The target was ribosomal-protein-alanine N-acetyltransferase from an unclassified Gillisia, possibly a single domain of it.

Target sequence: MSITSWKIEKLHSARPSEFFRLILKNKEYIHPTFPVTVSSCETLWKTKSFFSDSKKLKKQGKGEYFVLKEEKTETLIGYFQIKNISQKIGRCEFAYFVDQDFQDQGIVSELVSKMIIFAFNELEMEKVVICTSKENQGSQQIAIKNNFQQEGVLRNEFKNYLGQLEDVVYFGLLKSDYQKHEK

Starting nanobody, numbered sequentially along its chain: QVQLQESGGGLVQAGGSLRLSCAASGNTKNVYNEGWYRQAPGKEREFVASIYGNGNTDYADSVKGRFTISRDNAKNTVYLQMNSLKPEDTAVYYCAVPILTFGETIKTSDYWGQGTQVTVSS

Predicted structure:
């Protein structure tokens, strides 16, 4: 059930102060899965550096960065990143979160479905990846709902913010899986 | 420009079936989903069904189990099979084709058909 009108914009449509407040508000919720982003945005100064670094990485073809905004208020309600872009094999990885107050509204599933089109048609990728923890059933269901296939469980693939190694469930979607073939 | 041609509406007895078609032509790059909506006289337009590029479907609760949306990619045509029709299904049915553009803001531009009347008599 979608009850919020929202939009996706490039990261630099937001001010660093707005993004800093989004991270600060959601820190406890996202820290386990976004420890680098949280640490990179601990202060306004660090957030400005994060914005500068993201611009450089985008120019190098190493990342794409977006924010989600509530349309009525222009308030930031989420973040979407395409990372680990390999031009040689045409693979990229999605990472994202939505503000804790906007959970369970279908926003993430809709976001992922739109960004799949971006990855395949605008970035000309051949494969999109979502990696998540074994305990994150919601994120796993988002991947399944968008027809990603579970390709495996990768042991000790993620270091959490406490320095502990965790397993990662690896979901992949090929461009050929994306195309509809109605019979 | 995208052009939509709807067909398949008509008059049918309660319990009967109809199949609606929506043929799209023109620039259909970046179609996000395709869907059917309906509007009864004096009411607001409401969602009926949608189908996404990956084949996933979504239905309004009022039509689940009775209506089926499908897509023929070769013909660039979306279908709505309507079974077990009820008088409350009477409405003008509209096809919608939302297309994404990837600028500073990711935008959806909605293209609509002219509508086809479905009338279900008791």
């Amino acid at each position: 059930m979608s009850i919020t009108s929202w939009k996706i914009e490039k990261l630099h449509s937001a001010r660093p102060s707005e993004f800093f407040r989004l991270i600060l508000k959601n820190k406890e919720y996202i820290h386990p899965t976004f420890p680098v982003t949280v640490s990179s945005c601990e202060t306004l100064w660090k957030t400005k550096s994060f914005f500068s670094d993201s611009k450089k990485l985008k120019k190098q073809g190493k990342g794409e960065y977006f924010v989600l905004k509530e349309e009525k208020t222009e308030t930031l309600i989420g973040y979407f990143q395409i990372k680990n872009i390999s031009q040689k094999i045409g693979r990229c990885e999605f990472a994202y979160f939505v503000d804790q107050d906007f959970q369970d509204q279908g926003i993430v599933s809709e976001l992922v479905s739109k960004m799949i089109i971006f990855a395949f048609n605008e970035l000309e990728m051949e494969k999109v990846v979502i990696c998540t923890s074994k305990e994150n059933q919601g994120s796993q269901q988002i991947a399944i709902k968008n027809n990603f296939q579970q390709e495996g469980v990768l042991r000790n693939e993620f270091k959490n913010y406490l320095g502990q190694l965790e397993d990662v469930v690896y979901f992949g979607l090929l461009k050929s899986d994306y195309q509809k073939h109605e019979k | 420009q995208v052009q939509l041609q709807e067909s398949g509406g008509g008059l049918v007895q309660a319990g009967g079936s109809l199949r609606l078609s929506c043929a799209a032509s023109g620039n259909t790059k970046n179609v996000y989903n395709e869907g059917w909506y309906r509007q009864a006289p004096g009411k607001e337009r409401e969602f009926v069904a949608s189908i996404y590029g990956n084949g996933n479907t979504d239905y309004a609760d009022s039509v689940k189990g009775r209506f089926t949306i499908s897509r023929d990619n070769a013909k660039n045509t979306v279908y709505l099979q309507m079974n077990s029709l009820k008088p409350e299904d009477t409405a003008v049915y509209y096809c919608a084709v939302p297309i994404l553009t990837f600028g500073e803001t990711i935008k959806t531009s909605d293209y609509w058909g002219q509508g086809t009347q479905v009338t279900v008599s008791s």

All structures and binding effects here were computed rather than measured, and they could be mistaken.

## Step 1: N54S and L100G

Together, N54S and L100G were predicted to destabilize the complex severely, leaving no reliable pose. In the starting binder, the backbone of Asn54 in CDR2 had hydrogen-bonded to target Asn147, while Leu100 in CDR3 rested against Lys114 and Ile117 on a target helix. Serine can offer the same backbone bond, but glycine cannot replace leucine's hydrophobic surface, making L100G the likelier cause.

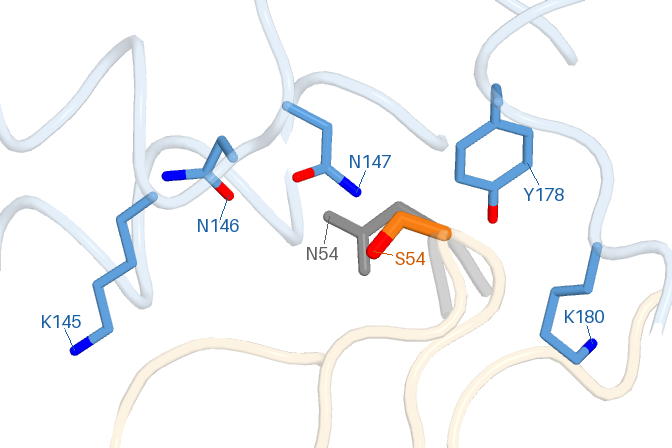
N54S, laid onto the earlier pose near target Asn146 and Asn147, with the old side chain gray, the new one orange and target residues blue. In every panel, a dashed line is a polar contact in that particular model; the text follows the consensus of the predictions, so the two can differ.

## Step 2: G53N and N56A

Given G53N and N56A, both in CDR2, predicted binding stayed about level. Gly53 had only grazed the target, whereas Asn53 lay against target Tyr178 and Lys180, and the binder's framework Arg71 gained a hydrogen bond to target His181. Alanine gave up Asn56's hydrogen bonds to target Lys145 and Asn147, and the binder's Asn54 lost its bond too. Gains and losses may have cancelled, and the starting design remained the running best.

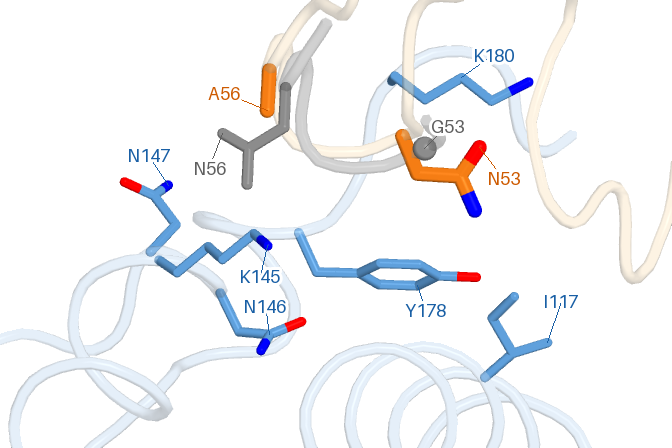
G53N and N56A with target Lys145, Asn147, Tyr178 and Lys180.

## Step 3: Y32H and T105Y

The modelled interaction suffered badly with Y32H and T105Y, and no dependable pose emerged. Tyr32 in CDR1 had hydrogen-bonded to target Ser113 and covered Lys114 and Ile117. Thr105 in CDR3 had sat against Lys7 and Glu9 on a target strand, hydrogen-bonding to the latter. Threonine suits an extended backbone, and a bulky ring may have fitted poorly there, but the two swaps could not be judged separately.

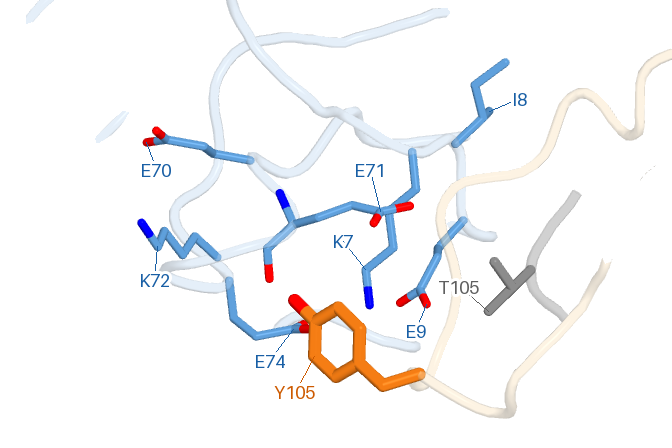
T105Y, laid onto the earlier pose beside target Lys7, Ile8 and Glu9.

## Step 4: Y32G and G103S

When Y32G and G103S were tried, predicted binding dropped steeply and the binder could not be placed with confidence. Glycine removed the ring that Tyr32 had laid on the target helix. Gly103 in CDR3 had only brushed target Lys10, but glycine can adopt backbone angles that other residues resist, so serine might have disturbed the loop's shape.

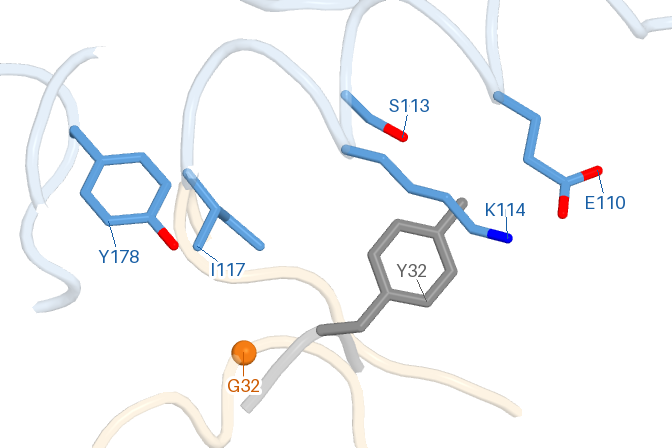
Y32G, laid onto the earlier pose near target Ser113, Lys114 and Ile117.

## Step 5: N30Q and Y32G

Relative to the running best, N30Q with Y32G greatly reduced predicted binding, again without a credible pose. Asn30 in CDR1 had leaned on target Ile117 and hydrogen-bonded to Asn121 and Glu122. Glutamine carries the same amide one carbon farther out, which may have spoiled that geometry. Tyr32's ring was removed at the same time, so the cause remained uncertain.

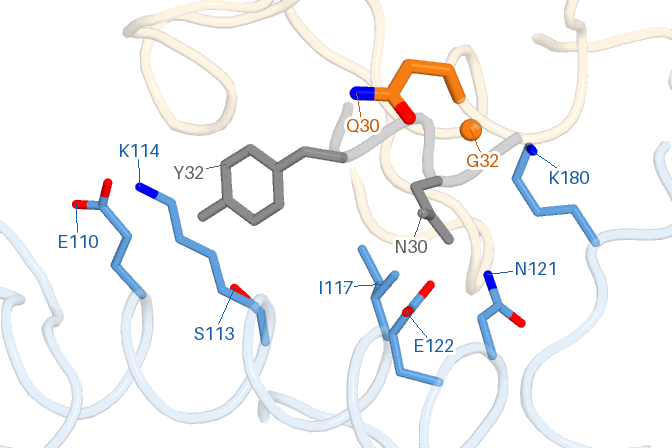
N30Q and Y32G, laid onto the earlier pose along target Ser113, Ile117, Asn121 and Glu122.

## Step 6: N30Y and L100D

The swaps N30Y and L100D strongly destabilized the modelled complex, and its pose became unreliable. Both of the original binder residues had touched target Ile117. Tyrosine replaced a compact amide with a large ring, and aspartate put a charge where leucine had met hydrophobic surface. Either could have been costly, even with the target's positive Lys114 nearby.

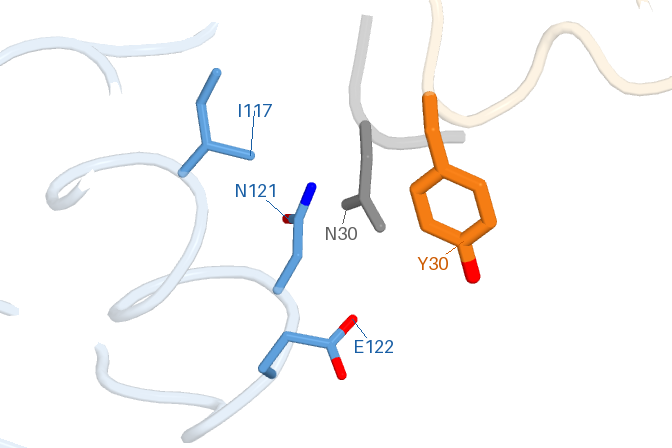
N30Y, laid onto the earlier pose beside target Ile117, Asn121 and Glu122.

## Step 7: Y32S and G55L

With Y32S and G55L, computed binding stayed roughly level, and the running best was unchanged. Ser32 kept only a glancing contact with target Ile117, while Leu55 in CDR2 reached target His181, where glycine had made no lasting contact. The new packing may have offset the loss. Tyr32's ring was thus dispensable in this setting, so its absence alone was an incomplete explanation for the earlier drops.

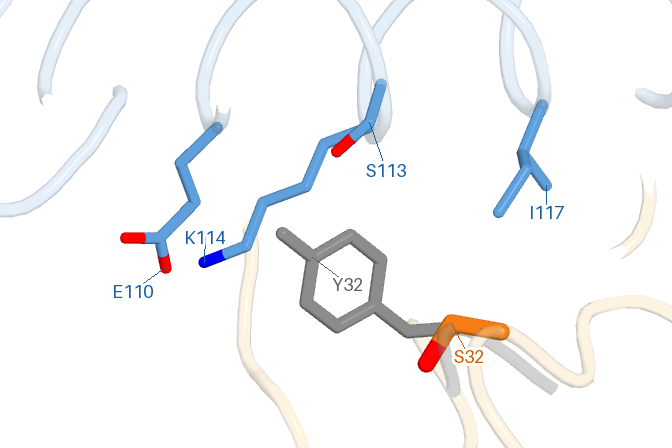
Y32S with target Ser113, Lys114 and Ile117.

## Step 8: Y52F and F102I

The predicted interaction suffered heavily in the Y52F and F102I variant, which had no trustworthy pose. Tyr52 in CDR2 had made no consistent target contact, whereas Phe102 in CDR3 had spread across target Ile117, Phe118 and Glu122. Isoleucine is also hydrophobic, but its smaller, branched shape may have been a poor substitute for a flat ring. An indirect effect of Y52F remained possible.

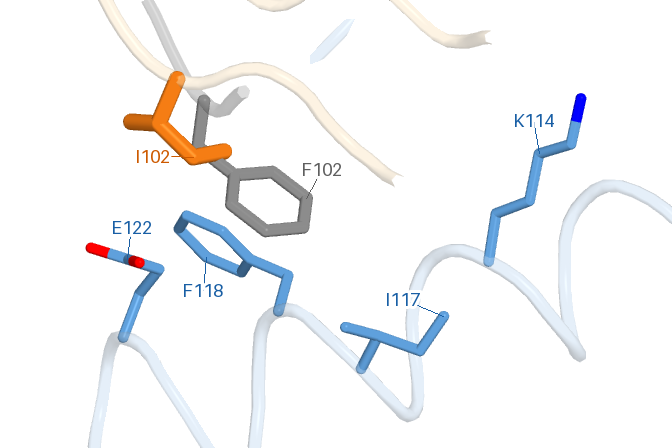
F102I with target Ile117, Phe118 and Glu122.

## Step 9: K29R and P98E

On trying K29R and P98E, predicted binding rose, and this variant became the running best. Lys29 in CDR1 had simply rested on target Asn121. Arg29 kept that contact and added a hydrogen bond to the backbone of Asn121, a job that suits arginine's long reach and several donor groups. Position 98 in CDR3 had no stable target contact before or after, although replacing proline could have altered the loop and contributed.

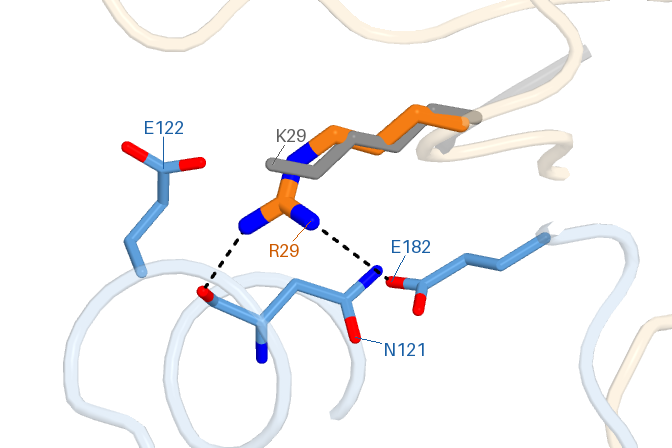
K29R near target Asn121, Glu122 and Glu182.

## Step 10: N30R and G103L

Compared with the new running best, N30R with G103L reduced predicted binding sharply. Arg30 formed a salt bridge with target Glu122 but gave up Asn30's contact with Ile117 and its hydrogen bond to Asn121. Leu103, like the glycine before it, hardly touched target Lys10. An exposed salt bridge may have been a poor trade for a close fit, or leucine may have strained CDR3.

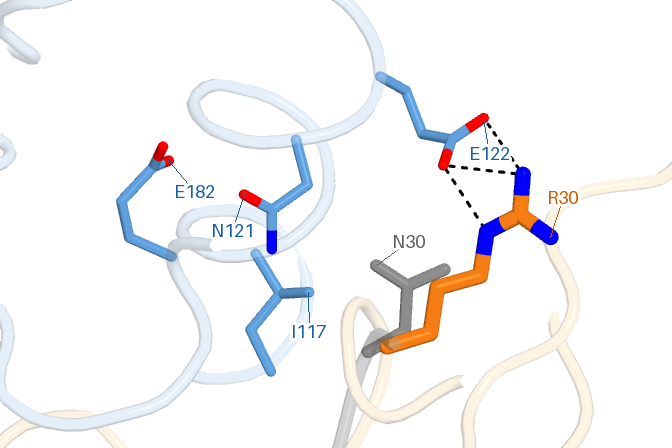
N30R with target Ile117, Asn121 and Glu122.

## Step 11: F102Y and G103R

The pair F102Y and G103R was predicted to destabilize the complex greatly. Tyr102 kept phenylalanine's packing and added hydrogen bonds to the backbone of target Lys114 and Phe118, and the binder's Asn30 hydrogen-bonded to target Glu122. Arg103 only skimmed target Lys10. These contacts did not explain the drop. Burying a hydroxyl or losing the flexible glycine might have carried a hidden cost.

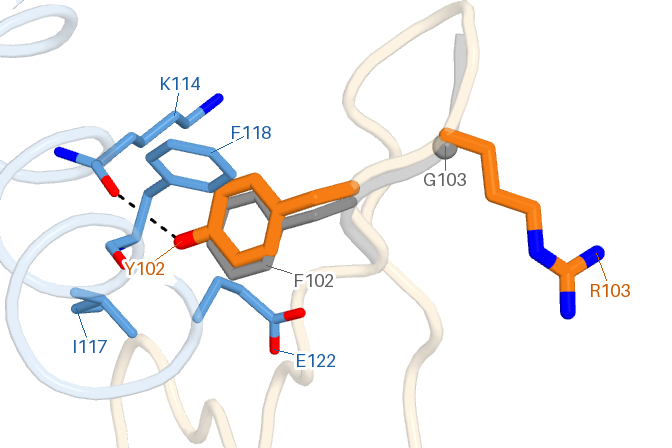
F102Y and G103R with target Lys114, Ile117, Phe118 and Glu122.

## Step 12: G53H and D110N

Given G53H and D110N, predicted binding rose, and both swaps were carried forward in a new running best. Gly53 had by then been making a backbone hydrogen bond with target Gln179. His53 instead packed against target Ile116, Ile117 and Tyr178, and hydrogen-bonded to Tyr178 and to both the side chain and backbone of Ser113. The binder's Tyr32 lost its bond to target Ser113, and its Asn54 stopped touching target Tyr178.

A ring with polar nitrogens suits such a mixed hydrophobic and polar site, which probably explains the gain. The binder's residue 110 in CDR3 made no lasting target contact in either form, but its effect was not tested separately.

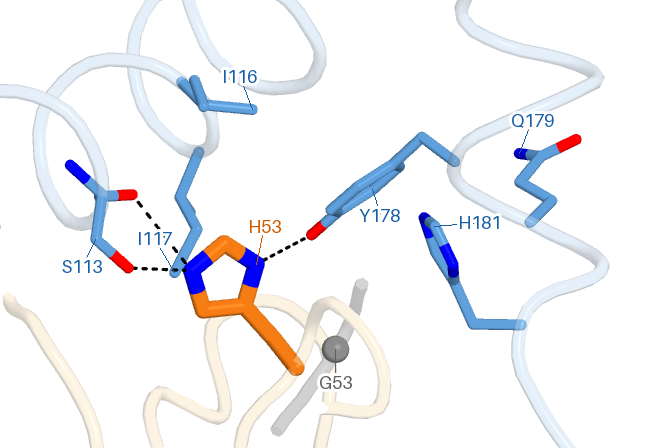
G53H among target Ser113, Ile116, Ile117 and Tyr178.

## Step 13: R29Q and N54P

The computed interaction suffered with R29Q and N54P. Gln29 kept a backbone hydrogen bond to target Asn121 but lost the one made by arginine's side chain. Pro54, which has no backbone NH, traded its hydrogen bond to target Asn147 for packing on Asn146 and Asn147. The binder's His53 and Asn56 also lost some contacts, although framework Asn73 gained a bond to target Gln179. Proline may have shifted CDR2 as a whole.

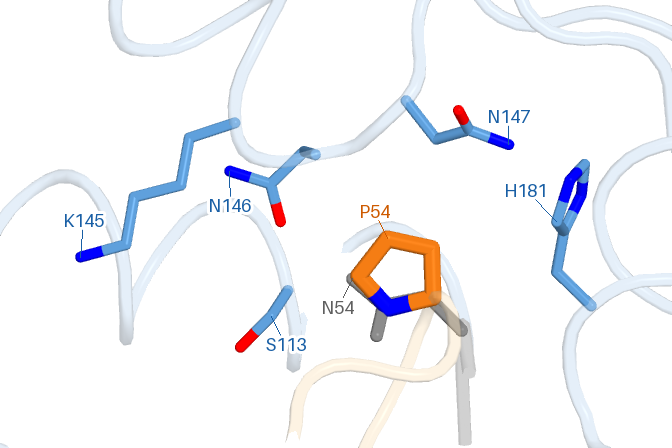
N54P with target Lys145, Asn146 and Asn147.

## Step 14: V31L and E104L

When V31L and E104L were tried, modelled binding held about steady, and neither swap was kept. Position 31 in CDR1 only grazed target Ile117 with either side chain. In CDR3, Leu104 preserved Glu104's backbone hydrogen bond with target Lys10 and added contact with Ser13. A bond between backbones needs no particular side chain, which probably explains the tolerance.

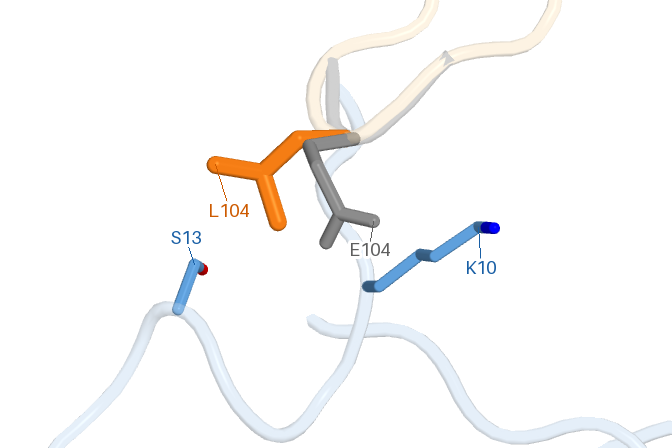
E104L beside target Lys10 and Ser13.

## Step 15: F102D and T105I

Against the running best, F102D with T105I cut predicted binding drastically. Asp102 lost the ring's packing and brought a negative charge close to target Glu122. Ile105 lost threonine's contacts with target Lys7 and Glu9. The binder's Glu104 and Ile106 also lost their backbone bonds with target Lys10 and Ile8, and Ile106 left target Phe66, suggesting that CDR3 had slipped along the strand. New salt bridges from binder Arg29 to target Glu122 and binder Glu98 to target Lys114 apparently could not compensate.

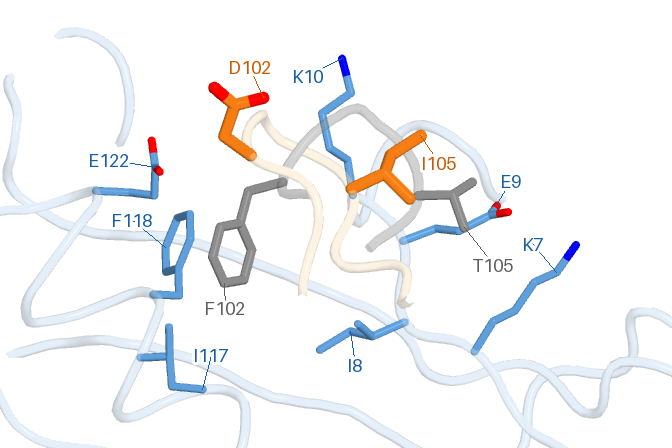
F102D and T105I with target Lys7, Glu9, Phe118 and Glu122.

## Step 16: N54S and E104Y

The swaps N54S and E104Y left the complex's predicted stability essentially unchanged, and the running best stood. Ser54 and Tyr104 retained the backbone hydrogen bonds to target Asn147 and Lys10, respectively. The tyrosine also lay against Lys10, while the binder's Asn56 lost its bond to target Asn147. Serine's acceptability here strengthened the suspicion that L100G had caused the drop in step 1.

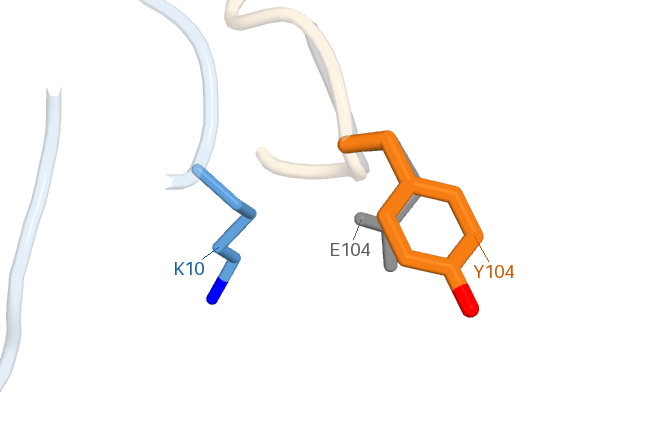
E104Y beside target Lys10.

## Step 17: R29T and F102H

Given R29T and F102H, predicted binding fell steeply. Thr29 kept only the backbone bond to target Asn121. His102 touched target Glu122 but no longer Ile117 or Phe118, suggesting that a smaller, more polar ring suited this hydrophobic patch poorly. The binder's Ile106 gained contact with target Phe118, and its Asn56 lost the bond to target Asn147. Either swap could have contributed.

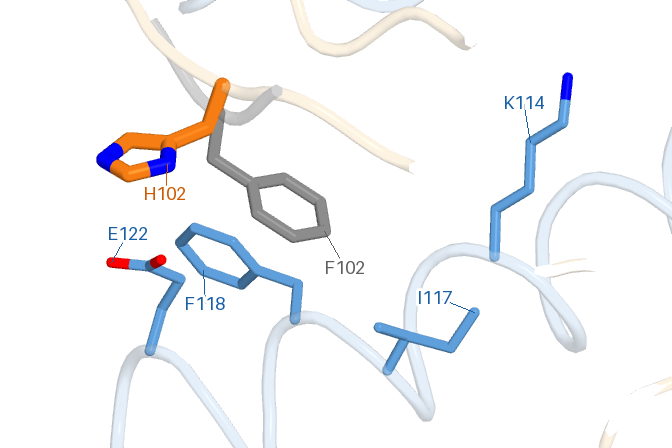
F102H with target Ile117, Phe118 and Glu122.

## Step 18: Y32N and L100W

The modelled interaction suffered greatly with Y32N and L100W, and no convincing pose was found. The binder's Tyr32 and Leu100 had both covered target Lys114 and Ile117. Asparagine offered less packing surface, and tryptophan may have been too large for leucine's place. Leu100 had now been replaced by tiny, charged and bulky residues with similar results, though never alone.

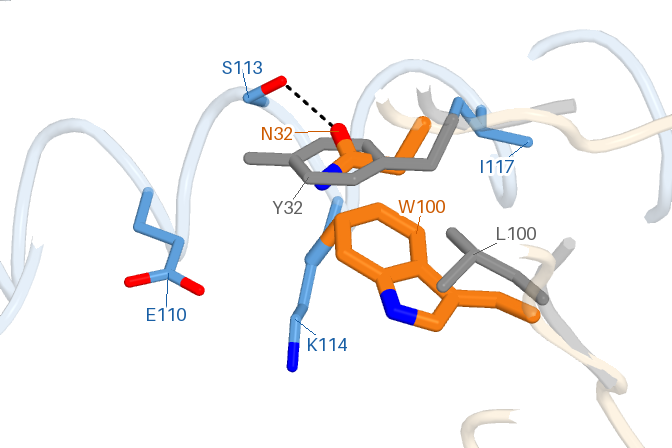
Y32N and L100W with target Ser113, Lys114 and Ile117.

## What the predictions favor

The best design overall came from step 12 and carried K29R, G53H, P98E and D110N. It had a confidently modelled interface and was predicted to bind far better than the starting nanobody.

Final sequence: QVQLQESGGGLVQAGGSLRLSCAASGNTRNVYNEGWYRQAPGKEREFVASIYHNGNTDYADSVKGRFTISRDNAKNTVYLQMNSLKPEDTAVYYCAVEILTFGETIKTSNYWGQGTQVTVSS

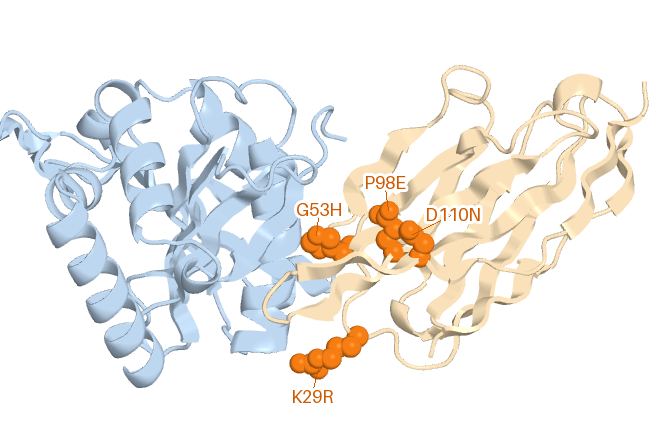
The final complex, with the target pale blue, the binder pale orange and the side chains that differ from the start as orange spheres.

The predictions favored close coverage of the target helix around Ile117, using a medium hydrophobic side chain at binder position 100, phenylalanine at 102 and a compact amide at 30. They also favored histidine at binder position 53, between target Ser113 and Tyr178, and arginine at 29, reaching the backbone of target Asn121. Binder Tyr32 added packing, although serine was tolerated alongside Leu55. Because swaps always came in pairs, these individual preferences remained inferences.

Along the target strand, the predictions favored keeping CDR3's backbone pairing, with binder Thr105 bonded to target Glu9 and binder Ile106 against target Ile8, Phe66 and Met115. Binder positions 54 and 104 bonded through their backbones and accepted some variety. At the periphery, binder Asn56 hydrogen-bonded to target Lys145 and Asn147, and binder Arg71 formed a salt bridge with target Glu182.

The changes to avoid in the binder were charge at 100 or 102, proline at 54, and replacement of Gly103, which barely met the target yet was changed only in variants that fared far worse. Extra hydrogen bonds or salt bridges did not by themselves improve predicted binding, least of all when they came at the expense of packing on the helix or pairing with the strand.